# Shaping a nanobody against a Bacillales regulatory protein

Let us begin with an arginine. It sits in a helical stretch of our target, a regulatory protein from Bacillales, and its long, positively charged side chain stands out from the isoleucines and valines of the nearby strands. Our binder is a nanobody of 113 residues.

Here is the target: MTTLKIGHGNIVIAHRVLTIEEAATETVRRIMRKEQDENRLVDGTAGHKTRSLIFMNSGHVVASAIRKKTLIRRLKEKRSGKNKDGNHVDSE

And here is the starting nanobody: DVQLQASGGGSVQAGGSLRLSCVASQNLPSGYALGWYRQVPGSQRERVALITYFLINYAGSVEGRFTISRDNAKNSIYLQMNNLKPEDSAVYYCRAQGSREYWGQGTQVTVSS

Structure prediction before any mutation:
Amino acid sequence: MTTLKIGHGNIVIAHRVLTIEEAATETVRRIMRKEQDENRLVDGTAGHKTRSLIFMNSGHVVASAIRKKTLIRRLKEKRSGKNKDGNHVDSE
Amino acid sequence: DVQLQASGGGSVQAGGSLRLSCVASQNLPSGYALGWYRQVPGSQRERVALITYFLINYAGSVEGRFTISRDNAKNSIYLQMNNLKPEDSAVYYCRAQGSREYWGQGTQVTVSS
């Protein structure tokens, strides 16, 4: 199981991430409000400004104070299959 | 109704390890957030670790030392606590929250110097 650190002690399962979007656009802000009203928004910012939204294949959206480009870089490093030690990671 | 039963507390010297277990009396819906909280007398309960279907969260004071895990077949969650410090001494409670909220009975963890 490959994990992605998203700030403030929050960790998501990398394979369950569908997409990561920057939280600056009006469309994304409307999505945040809708998801919060439907109790599907998870606040991972610890009260800091939301910079990205992480869309999970479960239908949940996780808010992070880390910028999209940083999270994308981290996700790519995890998906490159760098190691199999410690926590076991499937070959995929 | 769901009952949560926590166990595995005890006394240990600093640097030691303990493993807490929490068993639910029946399956919980997959949307529930499961976690561990702790409380010392005179303070509010504080979140230690949380696990959901896709997210794990640790308090900064325990990150790198504690590991939360889940065994759905046994309706159980666990907290592996390594490199324990005296400030980790507290009553530890497991919690399940979704459409309803359930708390387990506490289990005492005492870490001596």

All structures and binding effects here are computed, with nothing measured. Residues are numbered sequentially along each chain, without an antibody numbering scheme. Each trial makes one mutation in the running best, and we keep it only if predicted binding improves.

## Trial 1: L55I

We start in the binder's CDR2 loop, exchanging L55 for isoleucine. The starting design has no reliable placement on the target, so we cannot say what the leucine touches. The variant is predicted to bind more weakly. Its placement is also uncertain, leaving no contacts to explain why moving a side-chain branch matters.

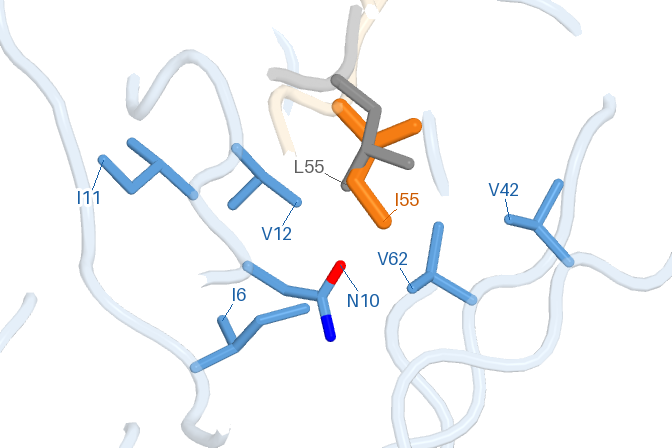
L55I, with the old side chain in gray, the new one in orange, and target residues including V12, V42 and V62 in blue. In every panel, a dashed line is a polar contact in that particular model; the text follows the consensus of the predictions, so the two can differ.

## Trial 2: L55P

The same leucine, its partners unknown, now becomes proline. Again the prediction is weaker binding than the start, with no dependable pose. Proline restricts the backbone and lacks an amide hydrogen, either of which might disturb the loop.

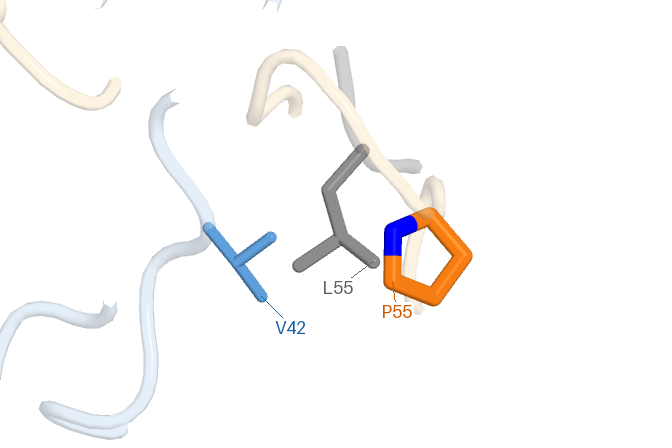
L55P near target V42, with the old binder laid onto the new pose.

## Trial 3: F54M

Next door in CDR2, F54, also without assignable contacts, becomes methionine. This design is predicted to bind more weakly. Trading an aromatic ring for a flexible nonpolar chain leaves the complex unresolved, and the cause of the loss unclear.

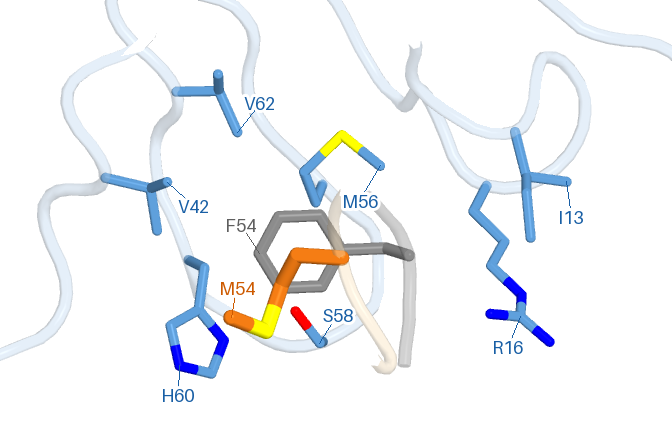
F54M among target residues including I13, R16, M56 and S58.

## Trial 4: Y58N

Further along CDR2, asparagine replaces Y58, whose contacts are equally uncertain. Predicted binding weakens. The smaller amide gives no trustworthy pose, so we can only suspect that the ring is useful.

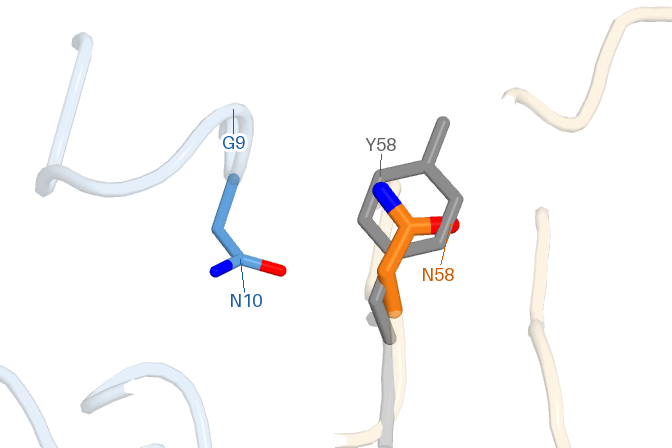
Y58N beside target G9 and N10, with the old binder superimposed on the new pose.

## Trial 5: Y58S

Serine at that position offers a hydroxyl without the ring. It too is predicted to bind more weakly, and the starting design remains the running best. We have no interface to inspect, but a hydroxyl alone seems a poor substitute for tyrosine.

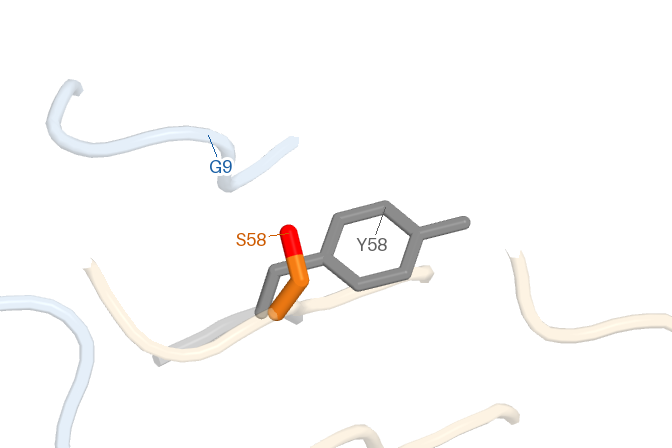
Y58S near target G9, with the old binder laid onto the new pose.

## Trial 6: F54D

We return to the binder's F54, still without known partners, and put in a small, negatively charged aspartate. The design is predicted to bind far more tightly, and it becomes the running best.

Now we have an interface to read. The backbone of D54 hydrogen bonds to the backbone of target I13. D54 also packs against target I13, R16, M56 and S58, and forms hydrogen bonds with both the side chain and the backbone of S58. A short carboxylate probably anchors the loop by accepting these bonds near the positive charge of R16, something neither phenylalanine nor methionine can match.

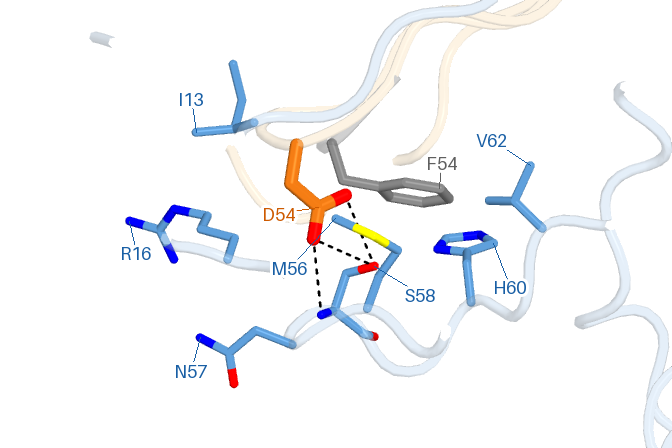
F54D with target residues including I13, R16, M56 and S58.

## Trial 7: Q97Y

Over in CDR3, Q97, which just grazes target N39, becomes tyrosine. The result is weaker predicted binding, so glutamine stays. The ring does rest more fully against N39, and the contacts do not explain the loss. More contact need not mean a better design.

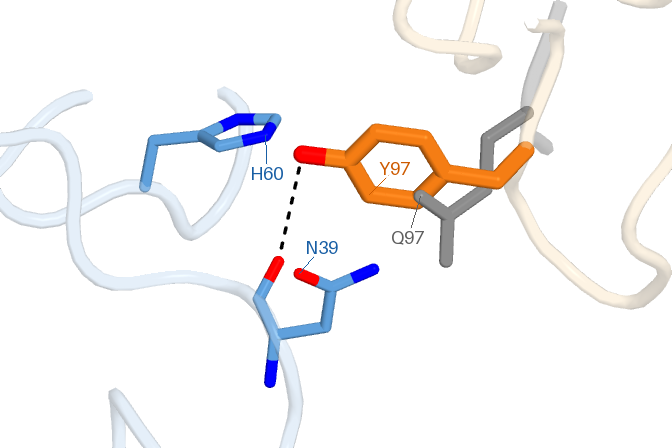
Q97Y with target N39 and H60.

## Trial 8: Y53M

The binder's Y53, in CDR2, lies against target R16 and S58. With methionine in its place, the nanobody is predicted to bind more tightly, and we carry Y53M forward alongside F54D.

M53 keeps the contact with R16 and gives up the one with S58. In this model, the neighboring D54 also forms a salt bridge with R16. Perhaps the slimmer, more flexible side chain lets those charges approach each other.

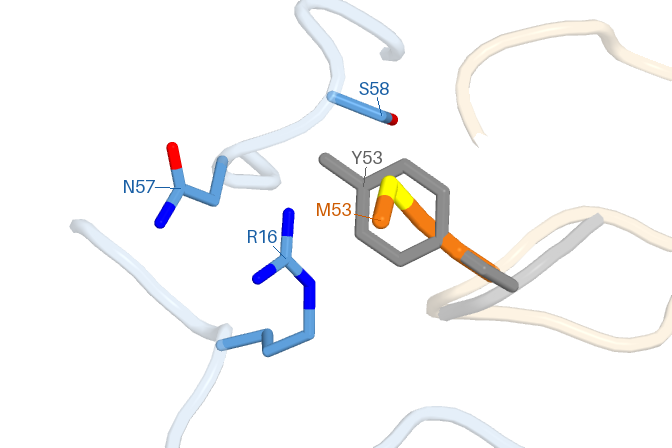
Y53M beside target R16, N57 and S58.

## Trial 9: Y58D

In the running best, the backbone of the binder's Y58 hydrogen bonds to target N10. Substituting aspartate makes predicted binding much weaker. The nanobody no longer has a convincing position on the target. Although the original bond uses the backbone, the side chain evidently matters, possibly by supporting the local shape.

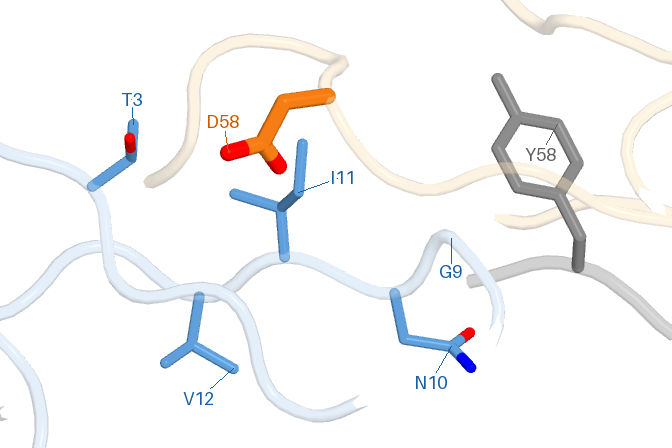
Y58D laid onto the earlier design's pose, near target G9, N10, I11 and V12.

## Trial 10: T52V

T52, in CDR2, makes only glancing contact with target H60. Valine has nearly the same shape, with a methyl in place of the hydroxyl. This variant is predicted to bind far more weakly, and it cannot be placed reliably. So light a contact hardly accounts for that; the hydroxyl may help organize the loop itself.

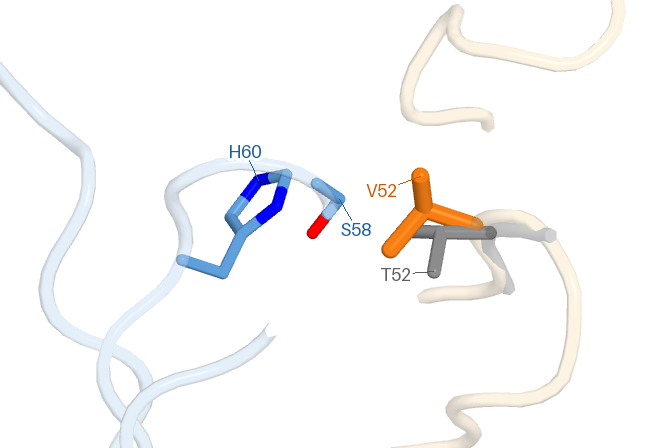
T52V laid onto the earlier design's pose, with target S58 and H60.

## Trial 11: D54I

Now isoleucine replaces the binder's D54, which bonds to target I13 and S58, packs against M56 and pairs its charge with R16. Predicted binding is far weaker.

The pose shifts, and I54 settles against target V42 and H60. The binder's L55 leaves target V12 and H60 for N10, and its L50 loses V42. Binder Y58 gains a backbone bond with target G9 and packing with I11. These new contacts apparently cannot repay the loss of the aspartate's polar network.

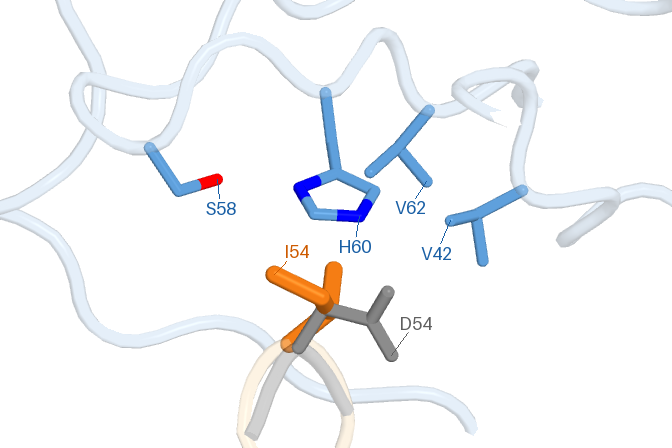
D54I with target V42, S58, H60 and V62, the old binder overlaid on the new pose.

## Trial 12: Q97I

Back in CDR3, isoleucine takes the place of Q97 at the fringe of target N39. The design is predicted to bind more weakly. I97 brushes N39 just as lightly, so the contacts offer no explanation. Taken with the tyrosine result, this may indicate a preference for a flexible, polar side chain.

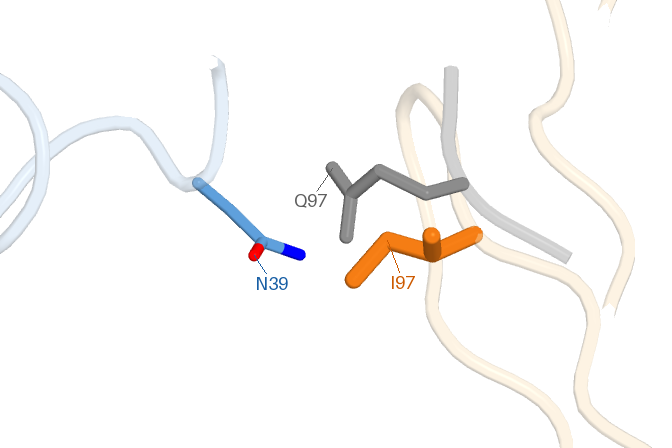
Q97I next to target N39.

## Trial 13: L50F

L50, at the start of CDR2, rests against target V42. We enlarge it to phenylalanine, and predicted binding weakens sharply. No credible pose remains. Both residues are hydrophobic, so the likely problem is fitting a broad, rigid ring into the space leucine occupies.

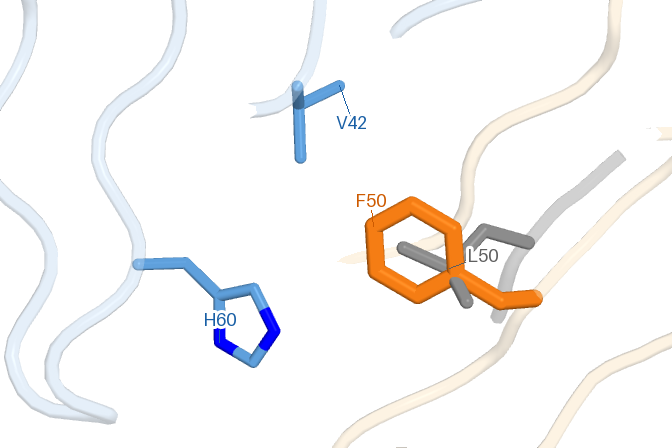
L50F with target V42 and H60.

## Trial 14: Y58Q

Glutamine is next at the binder's Y58, whose backbone bonds to target N10. The nanobody is predicted to bind much more weakly. That bond survives, but binder L50 loses its packing against target V42. This suggests that tyrosine helps position other parts of the binding surface, which would fit the losses with asparagine, serine and aspartate too.

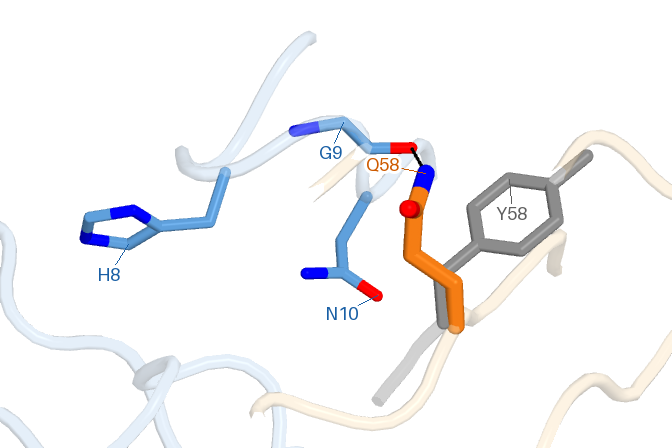
Y58Q alongside target H8, G9 and N10.

## Trial 15: D54Y

Here tyrosine replaces the binder's D54, the partner of target I13, R16, M56 and S58. Much weaker binding is predicted, and the placement becomes uncertain. Tyrosine can hydrogen bond, but it is bulky and uncharged. Like phenylalanine, methionine and isoleucine, it probably cannot reproduce the fit of a compact carboxylate.

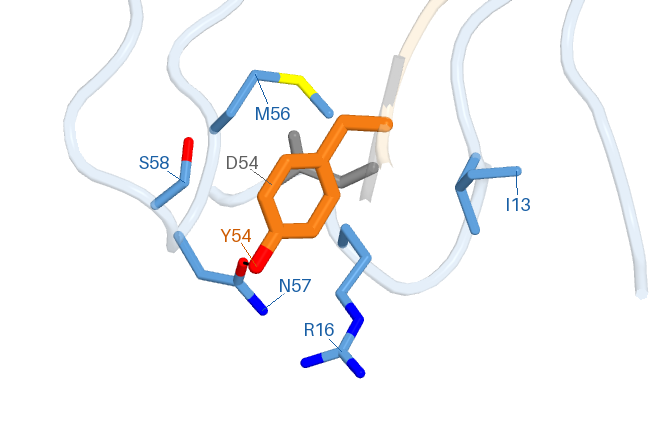
D54Y amid target I13, R16, M56, N57 and S58.

## Trial 16: R95S

R95, in CDR3, only skims target N39. Shortened to serine, it gives a design predicted to bind more weakly, so the running best still carries just F54D and Y53M. S95 makes no lasting contact with the target. Arginine's reach or charge may help, or it may support the nanobody's own structure.

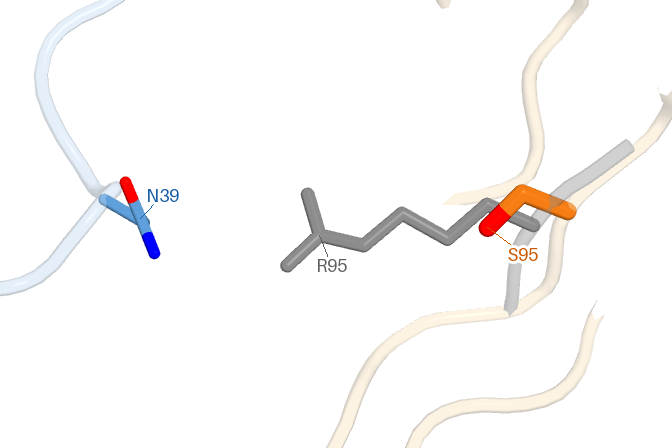
R95S with target N39.

## Trial 17: I56W

I56, in CDR2, pairs backbone to backbone with target I11, and we change it to tryptophan. This nanobody is predicted to bind far more tightly and takes over as the running best.

W56 keeps the backbone bond and adds packing against target I11, I13 and H88. Elsewhere, the binder's framework residue R47 gains a hydrogen bond to the backbone of target D43. Binder T52 now packs against target H60, while L55 trades H60 for V42. The broad indole probably covers nonpolar surface that isoleucine cannot reach, helping the whole loop settle.

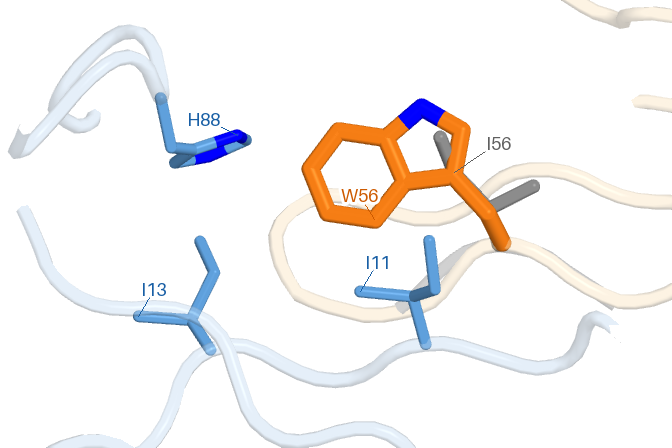
I56W with target I11, I13 and H88.

## Trial 18: Y58S

We meet Y58S again, now in a binder whose Y58 backbone is hydrogen bonded to target N10. Against the new running best, it is predicted to bind far more weakly, so tyrosine stays. The variant has no well-defined pose. Even with W56 present, the support we attribute to the tyrosine ring seems necessary.

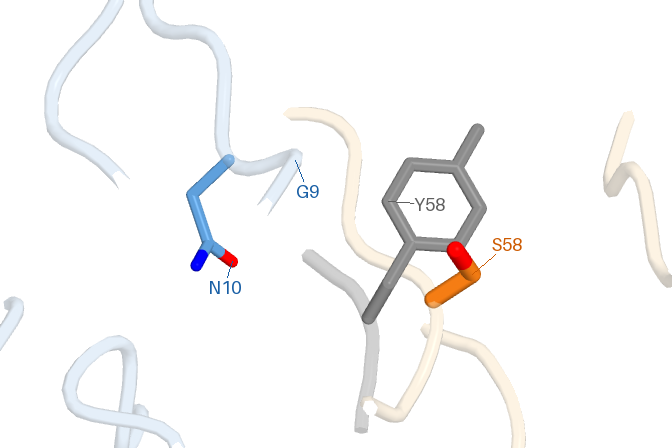
Y58S beside target G9 and N10.

## Trial 19: L55Q

The binder's L55 nestles among target V12, V42 and V62. Changing it to glutamine greatly weakens predicted binding, and we keep leucine. The complex loses its reliable arrangement, plausibly because a polar amide finds few hydrogen-bond partners among valine side chains. The earlier losses with isoleucine and proline hint that shape matters too, though those come from a design we cannot place.

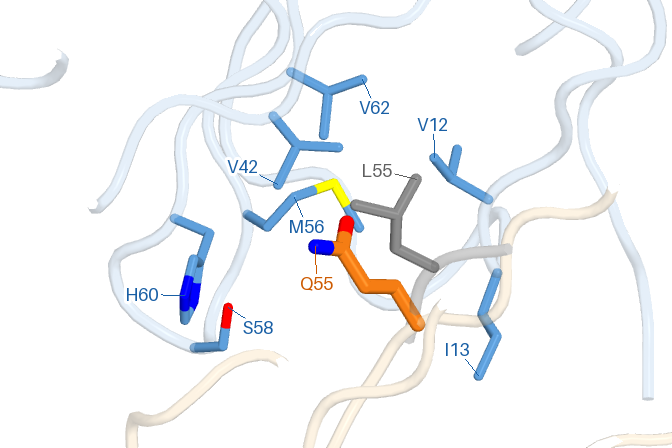
L55Q among target residues including V12, V42 and V62.

## Y53M, F54D and I56W together

The best design overall is the one from trial 17, carrying Y53M, F54D and I56W. It is predicted to bind far more tightly than the start, and its interface is modelled with confidence.

Here is its sequence: DVQLQASGGGSVQAGGSLRLSCVASQNLPSGYALGWYRQVPGSQRERVALITMDLWNYAGSVEGRFTISRDNAKNSIYLQMNNLKPEDSAVYYCRAQGSREYWGQGTQVTVSS

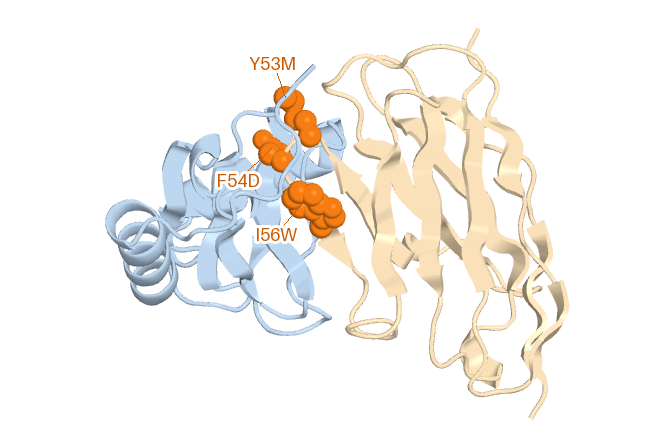
The whole final complex, with the target in pale blue, the binder in pale orange and the side chains changed by Y53M, F54D and I56W as orange spheres.

So what does this target want from a binder? The predictions favor a CDR2 that runs along its strand, with binder positions 54 and 56 pairing through the backbone with target I13 and I11. Three adjacent side chains appear to carry the interface: a short, acidic one at 54 for target S58 and nearby R16, a leucine at 55 for the valine cluster, and a broad aromatic at 56 for I11, I13 and H88. The final model retains the hydrogen bonds to S58 without the R16 salt bridge, so those bonds look like the steadier feature.

Around this core, the predictions favor methionine over tyrosine at binder position 53, which now rests against target S58, along with leucine at 50, threonine at 52 and tyrosine at 58. Binder R47, N57 and E63 add hydrogen bonds around target D43, N10 and H8, though no trial tests them.

The changes to avoid, by these predictions, are a bulky or nonpolar residue at 54, a polar amide at 55, a ring at 50, and loss of the hydroxyl at 52 or the ring at 58. CDR3 makes little contact with the target, yet there too the predictions favor keeping the long, polar side chains of R95 and Q97.